Designing a minibinder against a lipoyl-binding domain

The target was a lipoyl-binding domain-containing protein from Chloroflexota.

Target sequence: MATNVILPALGMSQDTGKILQWLKHEGEQVAKGELLAEIETDKATVEIEAPADGILARISAAAGDDVPVGKVIATILAPGEIASG

Starting binder sequence: SLFPSEERMAKAVRAYVDMAKKRGMSVEAAAKKSAGYVMREAEHYGRVGAALGLDERAVIEAYVAQMLKVFRKENPDNPKLVEALKAELEKKLN

A model of the two together, with the target as the first chain:
């Protein structure tokens, strides 16, 4: 039920993106399609959308970090999901 | 404690400035864009502070002041950017 948030393909041979800002923070409820973060590429700022409804968790990259395309940078926990810890 | 470490703030500032340089932004455009980023985070920390019983406005102002210090430290050769940023933040705080 958890869904990974990945840095998406940025087009044009771009292998990394730099986090400019998170628009949602850990623990916040999000809806599918909501904007989660802004990423700077060589040519444009792109926005990452929530891939599912749920709770934003496990953010692993912060503003200023360079992140490879395809890397998991957060998780969306299903609304009823109990954290197993 | 409430705010990110100074080093995390510096990394963010370097990202904002590098983005502005890559895009060929004027000092005014760079300042406006950076002020938007700073205010979004300030408002977040204001809400977090309010949930903890702190004065929301005071937290916002403290975050903005700290980011201005970090911008000055990271951009010693560009006082025009820092002054333009300060002016933009003062507008947003009114």
């Amino acid at each position: 039920m958890a869904t990974n948030v990945i840095l998406p393909a940025l087009g044009m041979s771009q292998d990394t993106g730099k986090i400019l800002q998170w628009l949602k923070h850990e623990g916040e409820q999000v809806a599918k399609g909501e904007l989660l973060a802004e990423i700077e590429t060589d040519k444009a700022t792109v926005e990452i959308e929530a891939p599912a409804d749920g709770i934003l968790a496990r953010i692993s990259a912060a503003a200023g970090d360079d992140v490879p395309v395809g890397k998991v940078i957060a998780t969306i926990l299903a609304p009823g999901e109990i954290a197993s810890g | 404690s409430l705010f990110p470490s100074e080093e995390r703030m510096a990394k963010a500032v370097r990202a904002y400035v590098d983005m502005a340089k890559k895009r060929g932004m004027s000092v005014e455009a760079a300042a406006k864009k950076s002020a938007g980023y700073v205010m979004r985070e300030a408002e977040h920390y204001g809400r977090v502070g309010a949930a903890l019983g702190l004065d929301e406005r005071a937290v916002i102002e403290a975050y903005v002041a700290q980011m201005l210090k970090v911008f000055r430290k990271e951009n010693p050769d560009n006082p025009k950017l820092v002054e333009a940023l300060k002016a933009e933040l003062e507008k947003k705080l009114n």

Every structure and outcome described here was computed, and none was confirmed by experiment.

1. Lys11 to Leu, when placed in the starting binder, left predicted binding about where it was. On the binder's first helix, lysine had rested against the target's Gly64 and formed a salt bridge with its Asp65. Leucine only grazed target Ala63 and Gly64, which suggested that this salt bridge was dispensable. The starting sequence remained the working design.

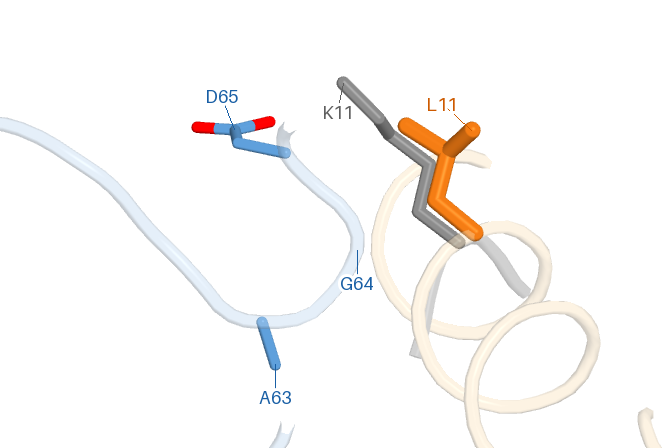
Binder Lys11 to Leu, with the old side chain in gray, the new one in orange, and target Ala63, Gly64 and Asp65 in blue. Throughout, dashed lines are the polar contacts of just the one model drawn; the discussion ignores those that don't recur across predictions.

2. In the presence of Ala12 to Trp, also on the first helix, modelled binding appeared greatly diminished. Alanine had just brushed the target's Ala63 and Gly64. With tryptophan, the binder could not be placed reliably, perhaps because the large ring needed more room than this site offered. Ala12 stayed.

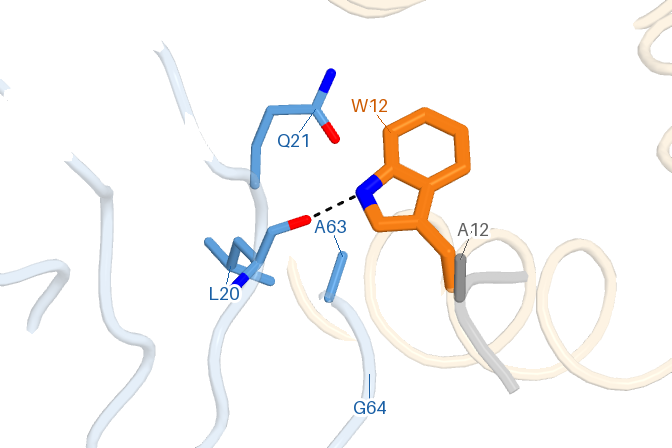
Binder Ala12 to Trp, shown with target Leu20, Gln21, Ala63 and Gly64.

3. The Glu41 to Leu variant's predicted grip on the target was looser than before. From the binder's second helix, glutamate had lightly touched target Gln21, Trp22 and His25, whereas leucine kept only a faint contact with Gln21. A side chain unable to form hydrogen bonds may have suited these partly polar neighbours poorly. The replacement was dropped.

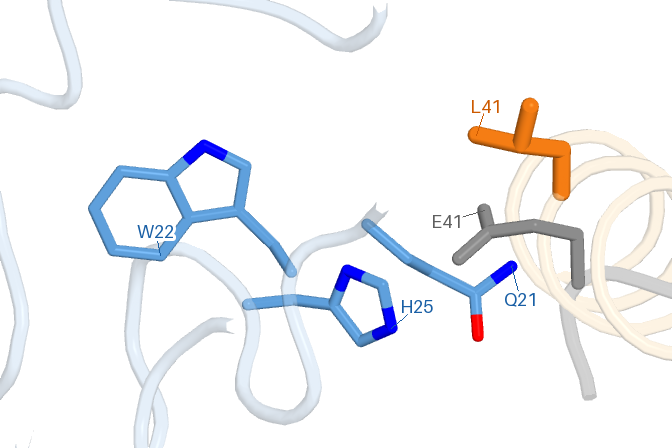
Binder Glu41 to Leu, beside target Gln21, Trp22 and His25.

4. With Glu41 to Asp, the modelled complex seemed more tightly bound. Where glutamate had made only glancing contacts, aspartate formed a hydrogen bond to the target's Gln21. It carried the same charge on a side chain one carbon shorter, which probably positioned the carboxylate better. Asp41 entered the working design.

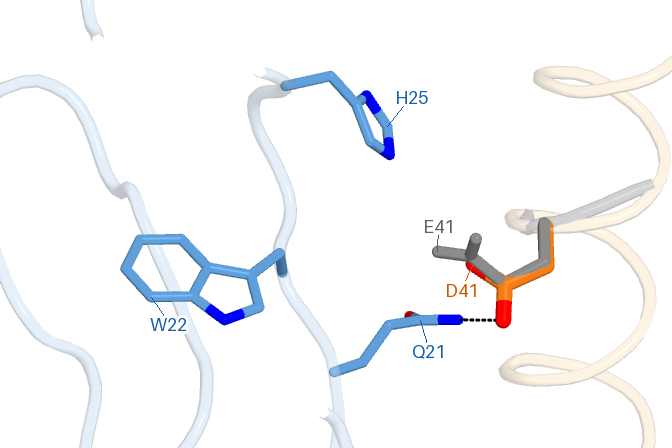
Binder Glu41 to Asp, beside target Gln21, Trp22 and His25.

5. Following Lys22 to Met, the binder was predicted to bind more weakly than the working design. This first-helix lysine had both lain against the target's Asp42 and formed a salt bridge with it. Methionine preserved the touch without the charge pairing, and binder Tyr16 also lost its packing against target Leu20. Positive charge seemed useful beside this acidic loop, and Lys22 was retained.

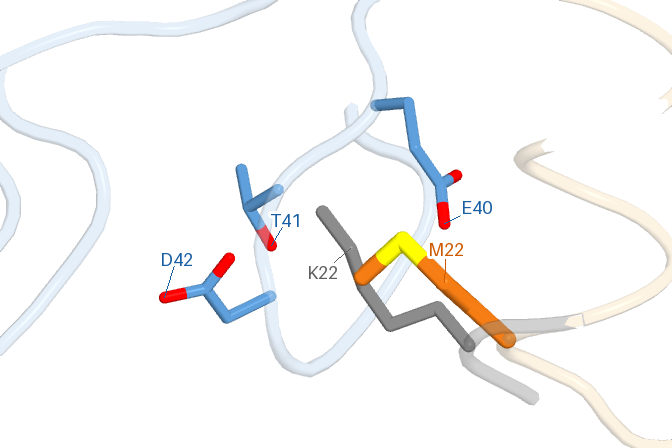
Binder Lys22 to Met, with target Glu40, Thr41 and Asp42.

6. Arg23 to Glu, when placed in the working design, shifted computed binding sharply for the worse. From the first helix, arginine had made a salt bridge to target Glu40, hydrogen-bonded to the target backbone at Thr41 and Ala44, and leaned on its Lys43 and Ala44. Glutamate found a hydrogen bond to the backbone of target Thr45, but brought negative charge close to Glu40. Repulsion probably compounded the loss of the network, so Arg23 stayed.

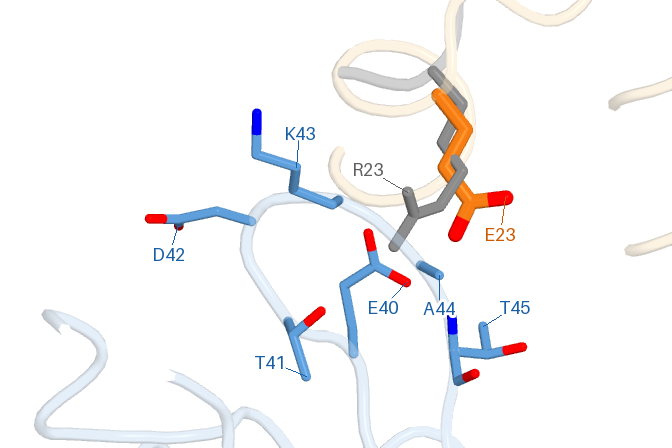
Binder Arg23 to Glu, with the target stretch from Glu40 through Thr45.

7. In the presence of Met19 to Lys, predicted binding appeared diminished. Methionine, on the first helix, had nestled against the target's Leu20 and Glu40. Lysine did likewise and added a hydrogen bond to target Thr45, but binder Tyr16 and Tyr37 both lost their packing against Leu20. The new polar contact apparently did not repay the disturbance around that hydrophobic residue, and the replacement was set aside.

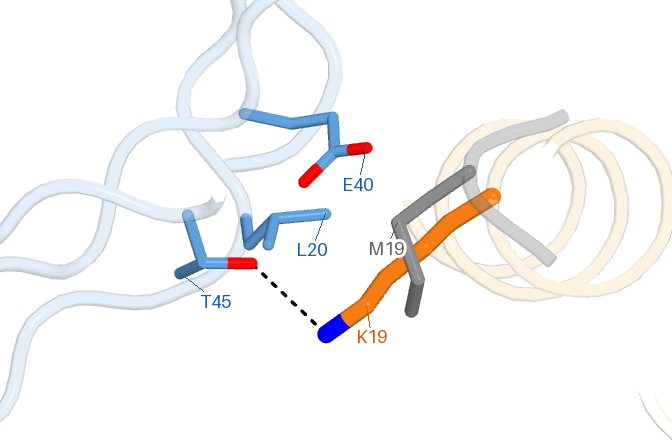
Binder Met19 to Lys, near target Leu20, Glu40 and Thr45.

8. The Ala12 to Gln variant's modelled grip was looser than the working design's. Glutamine pressed against target Ala63, which alanine had scarcely reached, and binder Arg8 gained contact with target Ala62. These added contacts did not explain the decline, although together with the tryptophan trial the result suggested a preference for a small residue. Alanine was kept.

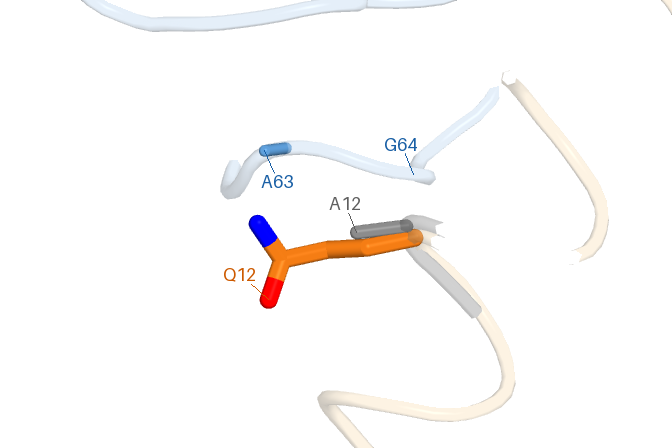
Binder Ala12 to Gln, next to target Ala63 and Gly64.

9. With Arg8 to Glu, the computed complex seemed more loosely bound. Early in the first helix, arginine had paired with the target's Asp65 and hydrogen-bonded to the backbone of its Ala63. Glutamate made no lasting contact with the target, plausibly because it could neither attract the aspartate nor donate that hydrogen bond. The working design did not change.

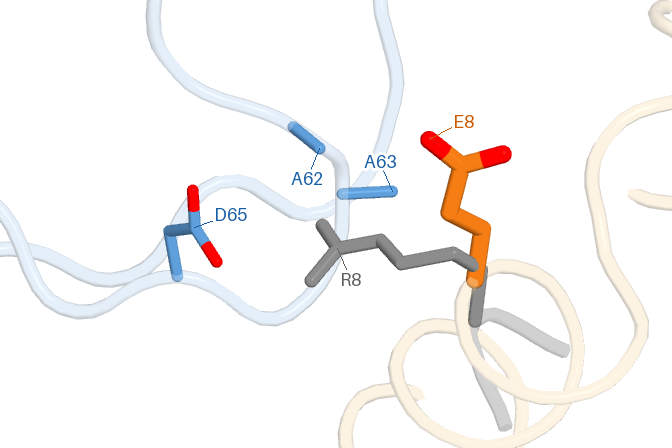
Binder Arg8 to Glu, with target Ala62, Ala63 and Asp65.

10. Following Arg8 to Trp, the binder was expected to bind far more weakly. In place of arginine's defined contacts with target Ala63 and Asp65, there was no dependable bound arrangement to inspect. Both replacements here removed a flexible, positively charged side chain, and tryptophan's rigid bulk may have added to the cost. Arg8 remained.

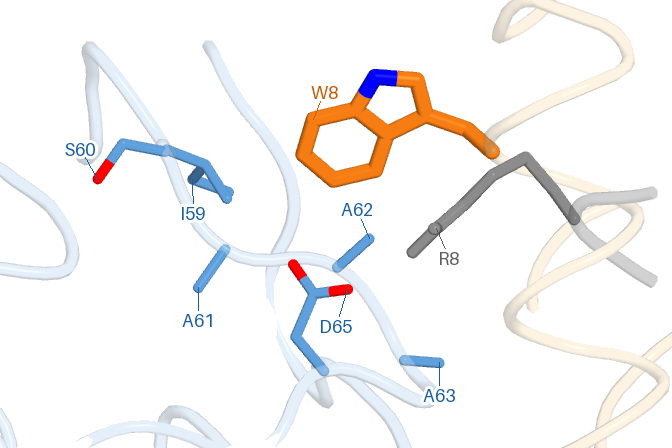
Binder Arg8 to Trp, with target Ile59 through Ala63 and Asp65.

11. Met19 to Leu, introduced into the working design, shifted predicted binding unfavorably. Leucine sat against target Leu20 and Glu40 just as methionine had, so the contacts offered no explanation. Hydrophobic character alone seemed insufficient, and methionine's longer, unbranched chain may simply have fitted better. Leucine was not carried forward.

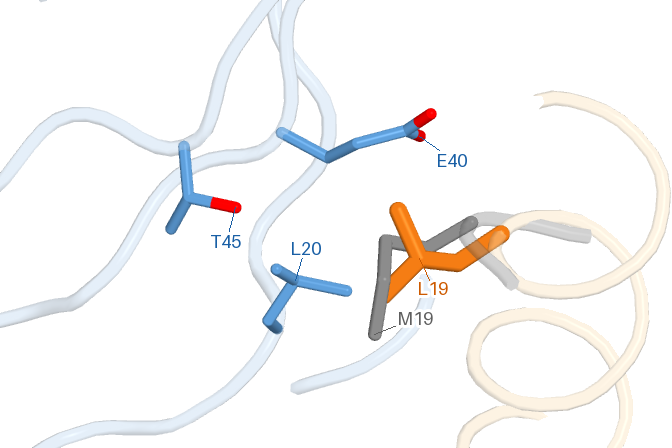
Binder Met19 to Leu, near target Leu20, Glu40 and Thr45.

12. In the presence of His44 to Ile, computed binding appeared much diminished. On the second helix, histidine had rested against the target's His25. Isoleucine kept that contact and also reached target Leu23, while binder Arg40 gained a salt bridge to target Glu38. Those gains left the large loss unexplained, though histidine's flat, polar ring might have matched His25 better than a branched hydrocarbon did. His44 stayed.

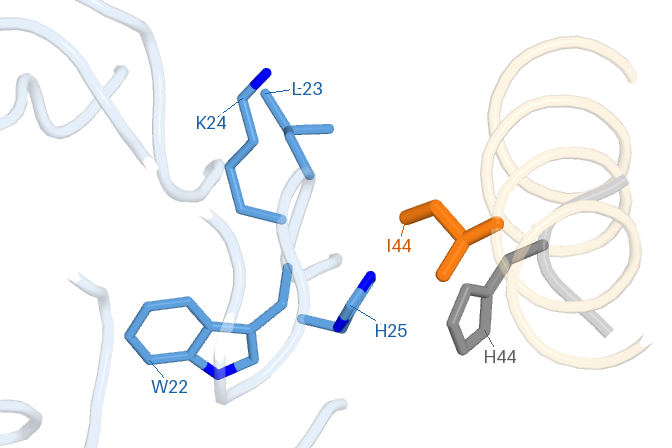
Binder His44 to Ile, alongside target Trp22, Leu23, Lys24 and His25.

13. The Met19 to Asp variant's predicted grip was far looser than before. Like methionine, aspartate lay against target Leu20 and Glu40, but it set a negative charge beside the glutamate's own. Binder Arg23 lost its salt bridge to Glu40, binder Tyr16 its packing against Leu20, and binder Arg8 its hydrogen bond to the backbone of target Ala63. Local repulsion seemed to have unsettled much of the first helix's hold, and Met19 was retained.

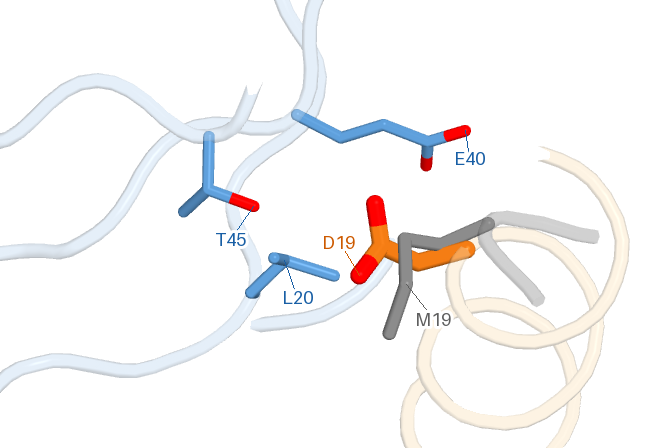
Binder Met19 to Asp, near target Leu20, Glu40 and Thr45.

14. With Ala15 to Lys, the modelled complex seemed much more loosely bound. This first-helix alanine had tucked against the target's Lys18, whereas the variant settled into no trustworthy position on the target. Crowding, repulsion between the two lysines, or both could have been responsible, and this trial could not separate them. The working design kept Ala15.

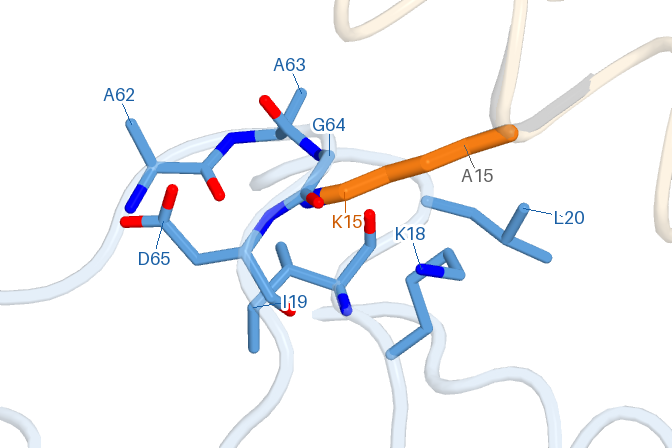
Binder Ala15 to Lys, laid onto the earlier design's pose, with target Lys18 through Leu20 and Ala62 through Asp65.

15. Following Arg40 to Ile, the binder was predicted to bind more strongly. From the second helix, arginine had hydrogen-bonded to target Gln21 and lain across both that residue and target Leu23. Isoleucine kept only the Leu23 contact, a natural hydrophobic pairing. Elsewhere, binder Lys33 gained a salt bridge to target Glu38, and binder Tyr37 came to rest against Glu38 while losing its backbone hydrogen bond to Gln21. Binder Tyr16 traded packing against target Leu20 for a hydrogen bond to Gln21. The benefit may have come from the local match, this rearrangement, or both. Ile40 joined Asp41 in the working design.

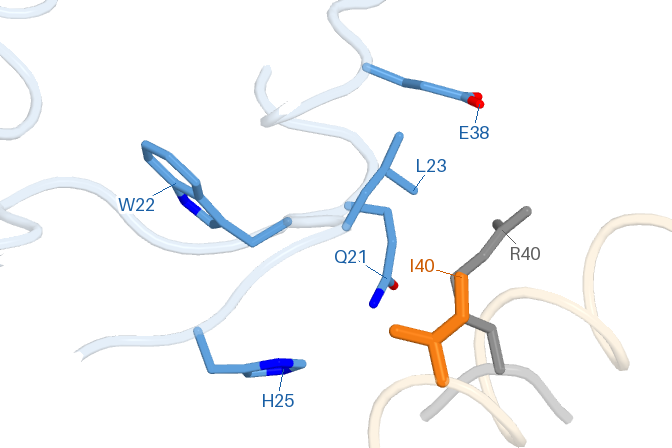
Binder Arg40 to Ile, with target Gln21, Trp22, Leu23, His25 and Glu38.

16. Tyr16 to Phe, when placed in the working design, shifted computed binding favorably. Removing the hydroxyl from this first-helix residue ended its hydrogen bond to target Gln21 and left the ring just grazing target Leu20. Binder Lys22 meanwhile moved its packing from the target's Asp42 to its Glu40. The contacts did not clearly account for the gain, although a nonpolar ring may have been easier to accommodate near Leu20. Phe16 was carried forward.

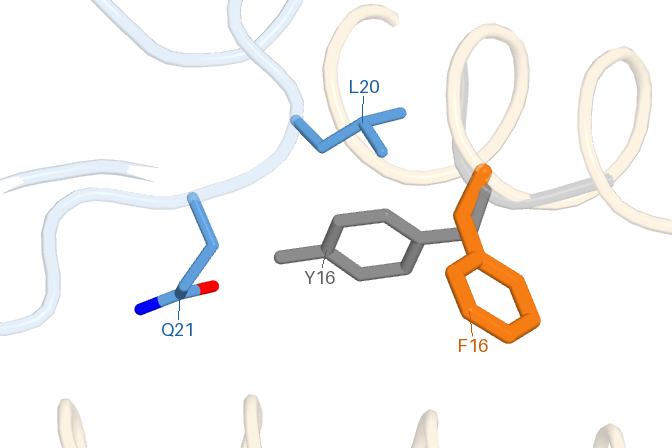
Binder Tyr16 to Phe, beside target Leu20 and Gln21.

The best design overall combined Glu41 to Asp, Arg40 to Ile and Tyr16 to Phe. It was predicted to bind far better than the starting binder, and its interface was modelled with confidence.

Final binder sequence: SLFPSEERMAKAVRAFVDMAKKRGMSVEAAAKKSAGYVMIDAEHYGRVGAALGLDERAVIEAYVAQMLKVFRKENPDNPKLVEALKAELEKKLN

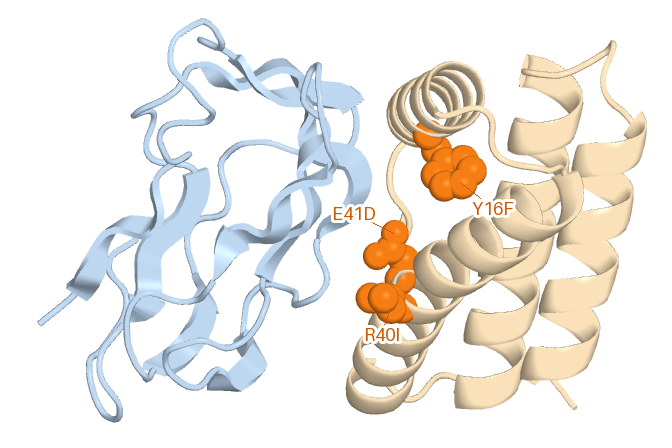
The whole final complex, with the target in pale blue, the binder in pale orange and the side chains that differ from the start as orange spheres.

On the binder's first helix, the predictions favored positive side chains facing the target's acidic residues: Arg8 at target Asp65, and Lys22 and Arg23 around target Glu40 and the adjoining loop. The charge on binder Lys11 seemed optional. Between those anchors, the binder fared best with small alanines at positions 12 and 15, and with aromatic Phe16 and flexible, nonpolar Met19 near target Leu20.

On the second helix, they favored hydrophobic Ile40 against target Leu23, short, acidic Asp41 hydrogen-bonding to target Gln21 and His25, and the His44 ring against that same histidine. In the final model, binder Tyr37 also spanned target Leu20, Gln21 and Glu38, while binder Lys33 and Arg47 formed salt bridges with target Glu38 and Glu28, respectively, though none of these binder positions was varied.

The predictions argued against acidic binder residues near target Glu40, larger side chains in place of binder Ala12 or Ala15, and giving up binder Arg8, Met19, Lys22 or His44. Extra contacts alone were a poor guide, since predicted binding fell in several variants that gained one and rose in others that surrendered a hydrogen bond.